# Reshaping a minibinder for a cupin domain

Our target is a cupin type-2 domain-containing protein from Candidatus Verstraetearchaeota.

Target sequence: MTKRVIDPKEARTFVPPLHYGCITRVLLEEANVGCKNLSMFRSEFEVGGRADPHTHPFEQAYYILKGRALVTIGNEEYKVKAGNALVFPPNVPHSIKNIGKTPLWLIAVNAPPK

Starting binder sequence: NPNRLPTEDEMVDAIVEAIKEAAKLGKWDPNAPITDEDVDFQLRIARYFGWPLDSREAAEAALRRAQQ

Folding the sequences together gives this model.
């Protein structure tokens, strides 16, 4: 039976490399809901949590659910907050840090190129 | 340099450290036998993100290092 709805409490959780003070929940991927063209994660950064510079070979979008972050994309910095959406082009270095006094939660959507 | 990217070896080390951090947070049991599902997950995630774990053997090795 193919699931179409995922309860975050049941989502597989991991810590991505170069991420500190962060857990990430796998909400949607092929292995749980059968989707083939995207994945969706929720990342949860404690106060002071961060992801150090990294790249990936796909387009990734964030939507900020709560909190405030400083995001570096290439050579530019952006302060973002709840309700902001942002995009990381493939292979562009980026980083993120929770600069607020409360937890930072974001949705990450990953769309691999074909 | 705040934009310096890790080498492949540094990235493998970061993966091992991230697995250890998941263990500290109670999200993975480092004392239990490594399962095929654990290996499949690490390999799948690495392939999504282009990390240098490109075989089941490499993914299993990272998990074993995290147990040490």

Every structure and outcome we discuss comes from computation, and none from an experimental measurement.

## The first helix and its flanking loops

We begin with A18D in the binder's first helix, and predicted affinity falls sharply. The alanine rests against V15 and P17 in a target loop, whereas with aspartate the binder cannot be reliably placed at all. A larger, charged side chain probably has trouble fitting against this nonpolar surface. The starting design remains our template, the sequence on which we make each new variant.

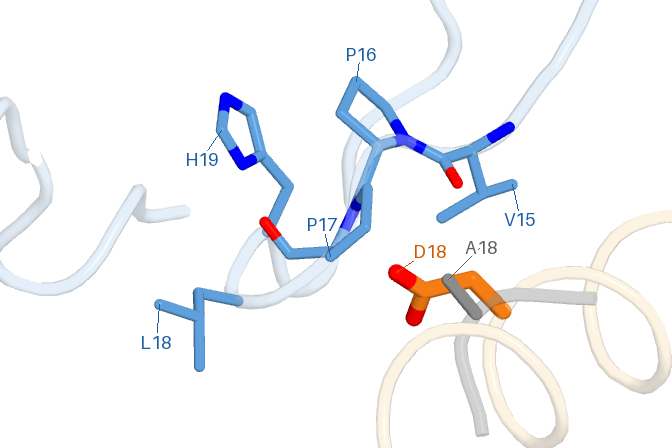
A18D beside target V15, P17 and L18, with the old side chain in gray, the new one in orange and target residues in blue. Only one of the repeated predictions is pictured each time, with dashes for its possible hydrogen bonds; some don't hold up in repeat predictions, and the text doesn't count them.

Now take N3W, in the binder's N-terminal loop. The modelled interaction gets stronger. Asparagine makes a hydrogen bond to target N75, while tryptophan lies against target P53, G74 and P93. Proline rings make good partners for an aromatic face, and that broad contact is probably worth more than an exposed hydrogen bond. We carry W3 into the template.

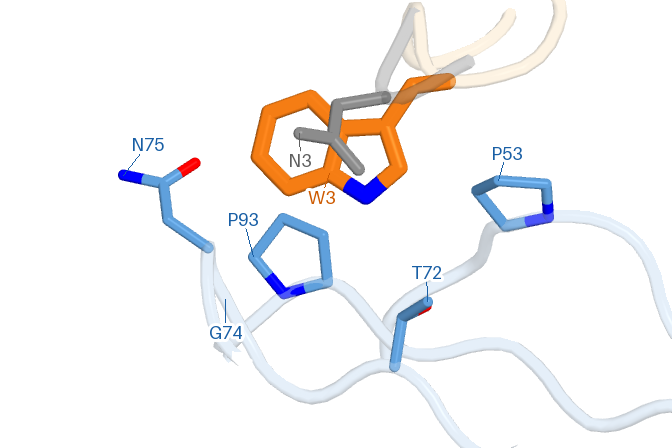
N3W among target P53, G74, N75 and P93.

Back in the first helix, A22G brings a predicted loss. The alanine's methyl group meets target V15, which glycine only grazes. Glycine also favors a helix less than alanine does, so both packing and helix stability may suffer. We keep the alanine.

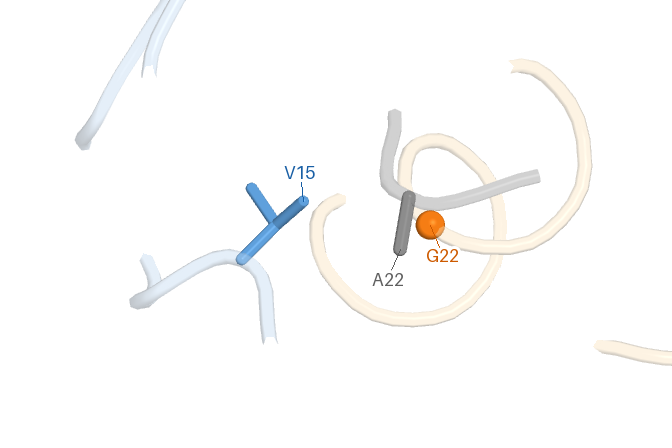
A22G next to target V15.

The next variant combines W3D and K27D, both in binder loops, and predicted affinity falls. At position 3, the tryptophan's contacts shrink to a faint brush with target P53. At position 27, aspartate removes a positive charge near target R25, retains contact with target I23 and adds a hydrogen bond to target T13. That looks helpful, so the missing aromatic ring is the likelier cause, although the pair cannot settle it. Neither mutation stays.

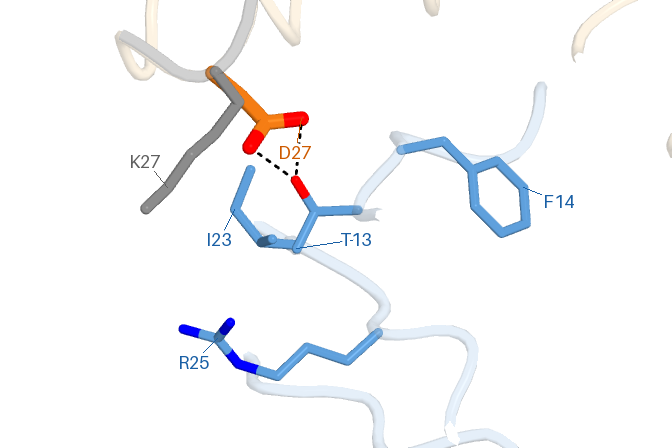
K27D with target T13, I23 and R25.

With E21M, in the first helix, the modelled interaction weakens. The glutamate both touches target V15 and forms a hydrogen bond to the backbone of target G21. Methionine preserves only the V15 contact, and binder K27 also loses touch with target I23. A polar partner for that backbone seems more useful here than extra hydrophobicity, and E21 stays.

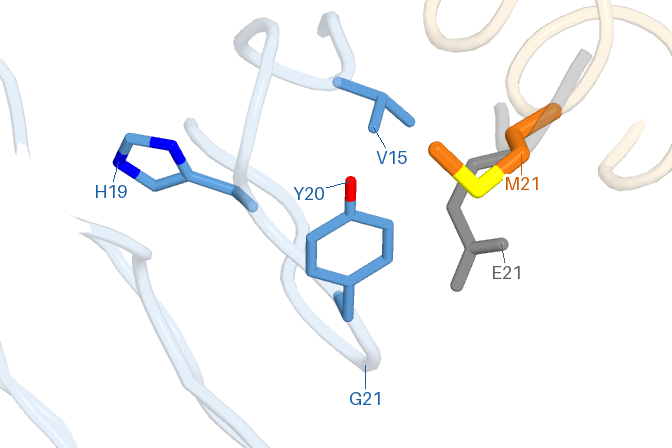
E21M near target V15, Y20 and G21.

## The second helix and the target's strands

Moving to the binder's second helix, Y48V gives a predicted loss. In the template, tyrosine reaches target S39, F58 and N110, with hydrogen bonds to S39 and the N110 backbone. Valine makes neither bond and touches target F41 and N110, while binder R44 ends up near the like-charged target R12. Short and branched close to the backbone, valine may be a poor fit for both this space and the helix. We set it aside.

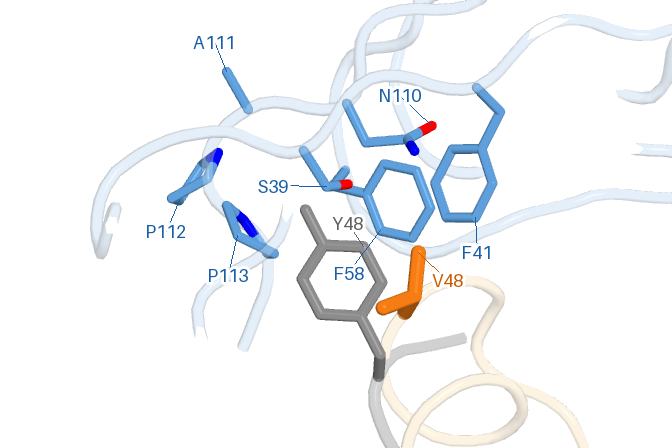
Y48V with target S39, F41, F58 and N110.

At the same position, Y48M makes predicted affinity rise. Methionine also gives up the tyrosine's hydrogen bonds, so they are evidently dispensable, and it settles against target E29 and F41. Its long, flexible chain may follow this surface better than a rigid ring or a short branch. Elsewhere, binder W3 gains a hydrogen bond to the backbone of target P53, and binder L25 meets target G21. M48 joins the template.

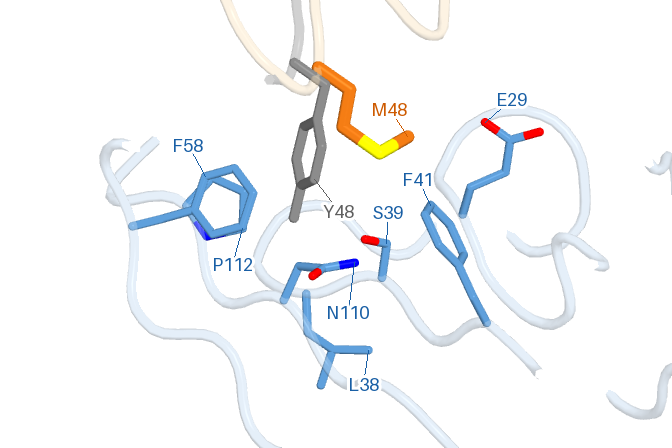
Y48M with target E29, S39, F41 and N110.

## Across both helices

Pair A14P in the first helix with F49A in the second, and we see a large predicted loss. Proline keeps the alanine's contact with target L18, but it lacks the backbone NH a helix normally uses. At position 49, phenylalanine fills the space by target F41, H56 and F58, while alanine only skims the latter two. A strained helix, an unfilled hollow or both could be responsible, and the template is unchanged.

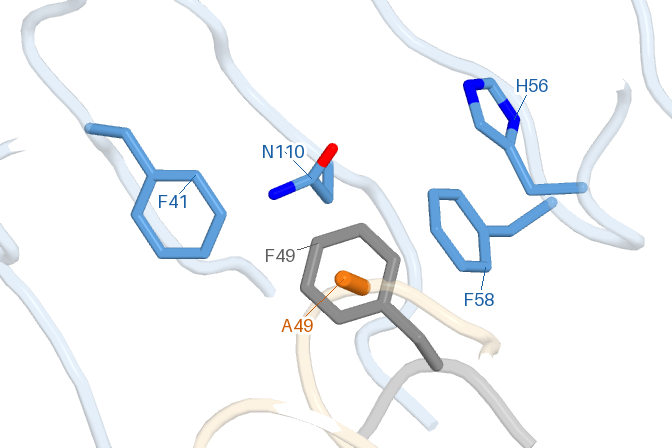
F49A facing target F41, H56 and F58.

E21S with R44E, again one mutation in each helix, leaves the modelled interaction much weaker. Serine holds on to target Y20 and the hydrogen bond to the G21 backbone, but loses target V15. At position 44, arginine's salt bridge to target E29 becomes a meeting of like charges, even though the new glutamate pairs with target R12. The binder also sits differently on the target. Repulsion is a plausible contributor, but we cannot separate the mutations, and we take neither.

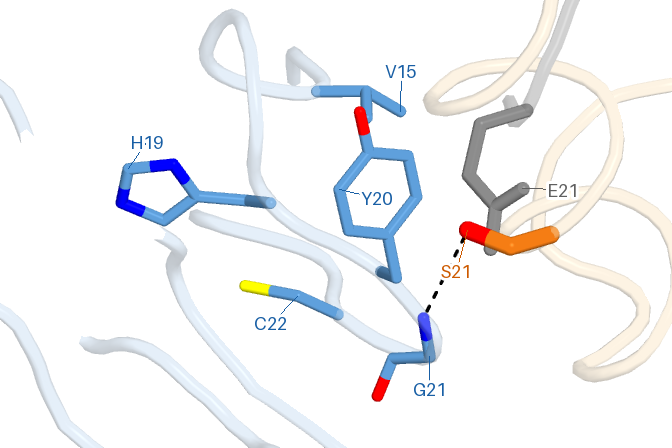
E21S beside target V15, Y20 and G21.

What about F41R, in the binder's second helix? Predicted affinity drops steeply. The phenylalanine nestles among target R12, F14 and V26, and the arginine variant has no dependable modelled placement. We have probably removed a hydrophobic anchor while bringing a positive charge up to target R12. The ring stays.

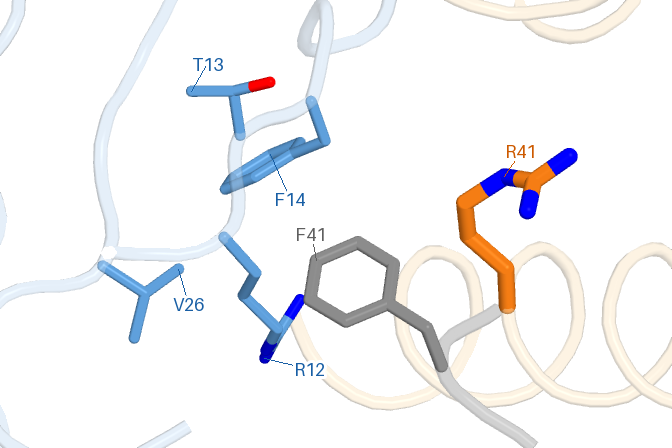
F41R with target R12, F14 and V26.

I15T, in the first helix, produces a large predicted loss. Both side chains touch target P17, so the local contacts alone do not explain the size of the effect. Farther away, the hydrogen bond from binder W3 disappears, as do contacts with target Y20 and G21. Perhaps the smaller, more polar threonine supports the helix's position less well. We retain isoleucine.

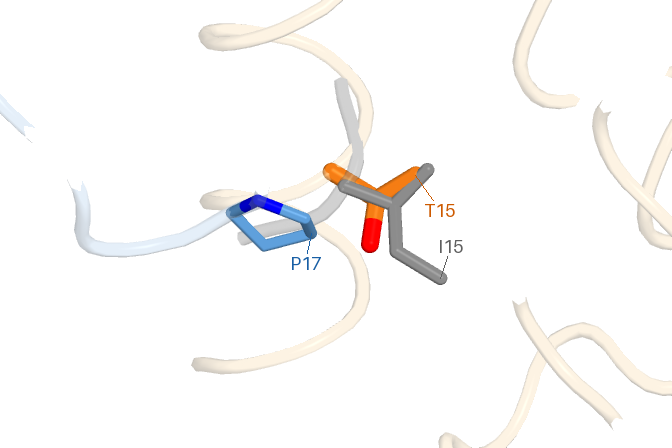
I15T against target P17.

Next come K24R in the first helix and F49M in the second, and together they deliver a predicted gain. The lysine has no consistent partner on the target, whereas arginine forms a salt bridge with target E46. Methionine keeps the phenylalanine's contacts with target F41 and F58, though it lets go of H56. Binder A14 also reaches target P17, and binder W51 reaches target F14. The new charge pair and the adaptable nonpolar chain could each help, so the credit is shared, and both enter the template.

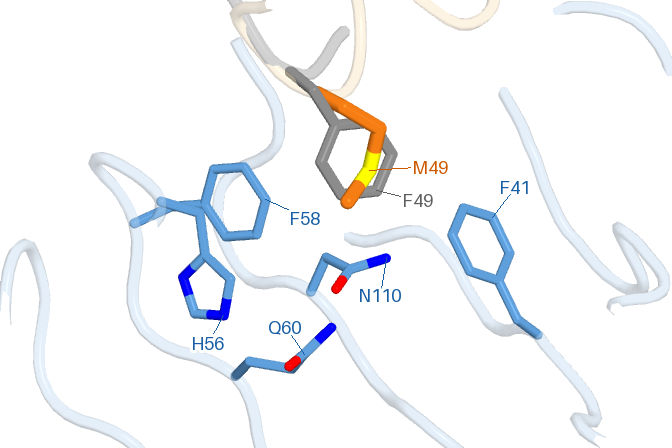
F49M with target F41, H56 and F58.

## Around the target's F14 and V15

With A18W in the first helix, the modelled interaction becomes far weaker. The template's alanine sits against target V15, but with tryptophan no convincing arrangement of the complex emerges. Aspartate had the same effect, which suggests that the space is tight whether the newcomer is charged or aromatic. The template keeps A18.

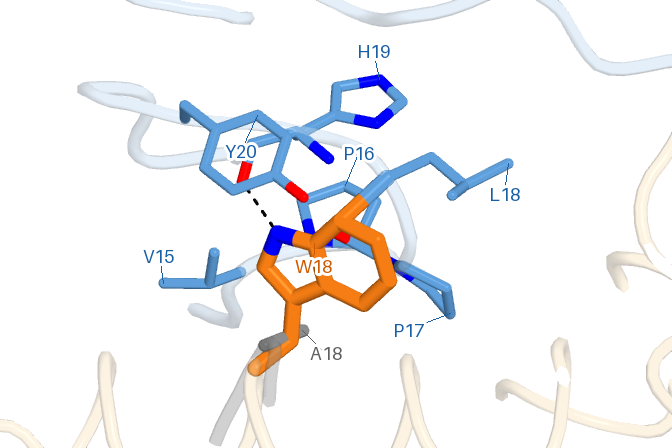
A18W by target V15, P16, P17 and L18.

Combining A22F in the first helix with R47Q in the second lowers predicted affinity. Phenylalanine extends the alanine's contact with target V15 to T13 and F14. Glutamine just brushes target K114, where arginine had no regular partner. Meanwhile, binder W3 and E21 lose their hydrogen bonds to the target backbone. The bulky ring may nudge the helix out of place, though R47Q could also contribute. Extra local contact is no guarantee of a better design, and we drop both.

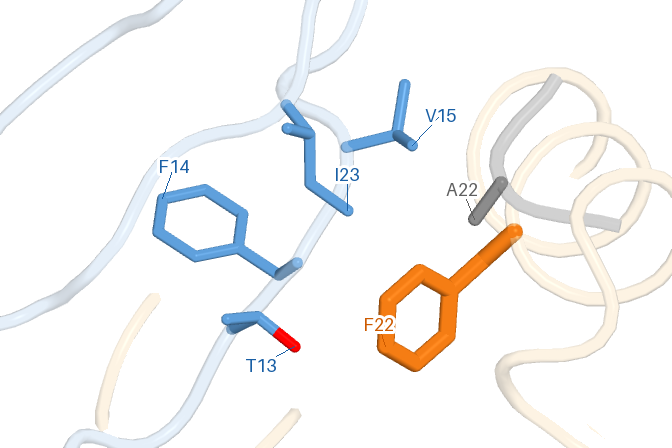
A22F alongside target T13, F14 and V15.

For I45E, in the second helix, the predicted loss is large. Isoleucine lies against the aromatic rings of target F14 and F41, while glutamate finds no lasting contact. The binder moves on the target, and its A18 comes away from target V15. The likely lesson is that this aromatic patch needs a nonpolar partner and offers little to compensate a buried charge. I45 remains.

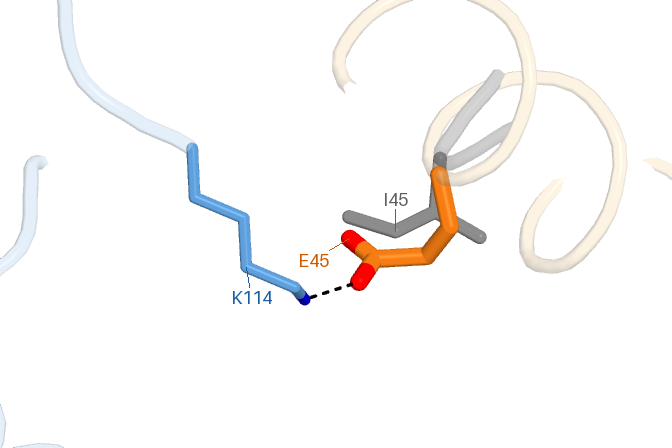
I45E with target K114, showing the old binder laid onto the new pose.

Reverse the charge in the first helix with E21K, and predicted affinity plunges. Lysine still touches target V15 but loses Y20 and the hydrogen bond to the target's G21 backbone. The salt bridge from binder R24 to target E46 goes too. Unlike glutamate, lysine cannot accept a hydrogen bond with its side chain, and its charge may also disturb the nearby R24. We stay with glutamate.

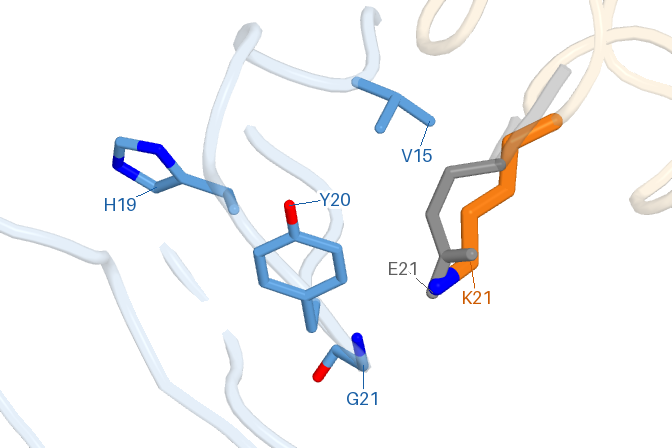
E21K near target V15, Y20 and G21.

A18L, in the same helix, greatly weakens the modelled interaction. In place of alanine's contact with target V15, we get a complex too uncertain to interpret. Leucine is nonpolar and comfortable in helices, so its size is the most plausible problem. It is not carried forward.

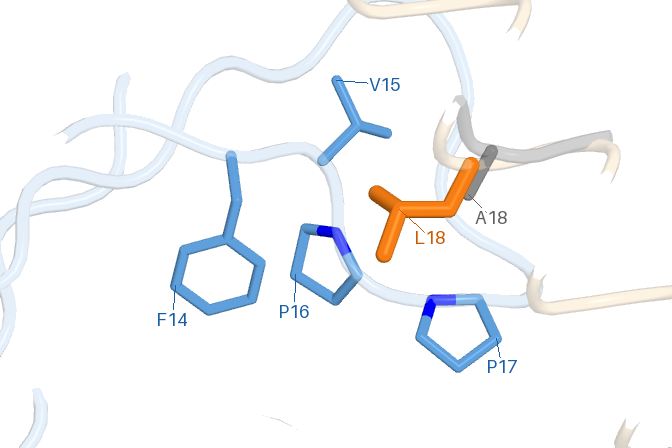
A18L with target F14, V15, P16 and P17, showing the variant laid onto the earlier design's pose.

Then there is A18Y, which brings a steep fall in predicted affinity. Alanine fits against target V15, but the tyrosine variant cannot be positioned with any certainty. Every replacement tried here is larger than alanine, and all behave alike despite their different chemistry. We infer that the helix passes too close to the target loop to leave room for them, and A18 stays.

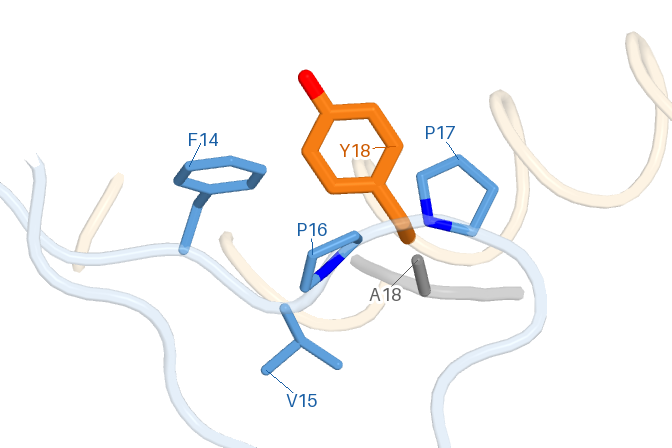
A18Y beside target F14, V15, P16 and P17.

## What this target wants

The best design carries N3W, K24R, Y48M and F49M. Its predicted affinity is far above that of the starting design, and its interface is modelled with confidence.

Final binder sequence: NPWRLPTEDEMVDAIVEAIKEAARLGKWDPNAPITDEDVDFQLRIARMMGWPLDSREAAEAALRRAQQ

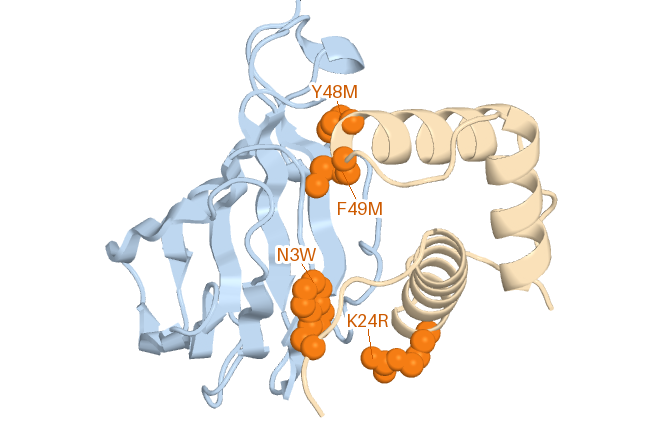
The whole final complex, with the target in pale blue, the binder in pale orange and the side chains that differ from the start as orange spheres.

Along the binder's first helix, the predictions favor a close, nonpolar fit to the target loop around V15 and P17. That means alanine at 18 above all, isoleucine at 15, and a small side chain such as alanine at 22. Glutamate is preferred at 21, where it combines packing with a hydrogen bond to the target's G21 backbone.

On the second helix, they favor hydrophobic side chains: phenylalanine at 41 against target R12, F14 and V26, isoleucine at 45 against target F14 and F41, and flexible methionine at 48. Methionine also suits 49, on evidence shared with K24R. Around these, binder R24, D38 and R44 pair with target E46, R12 and E29 respectively, though none of those bridges was tested alone. In the N-terminal loop, tryptophan at 3 covers target P53 and P93.

The predictions argue against anything larger than alanine at binder position 18, a charge at 41 or 45, threonine at 15, methionine or lysine at 21, glycine at 22 and valine at 48. With less certainty, because they came in pairs, they also discourage proline at 14, a bulky ring at 22, a shortened side chain at 49 and an acid at 3 or 44.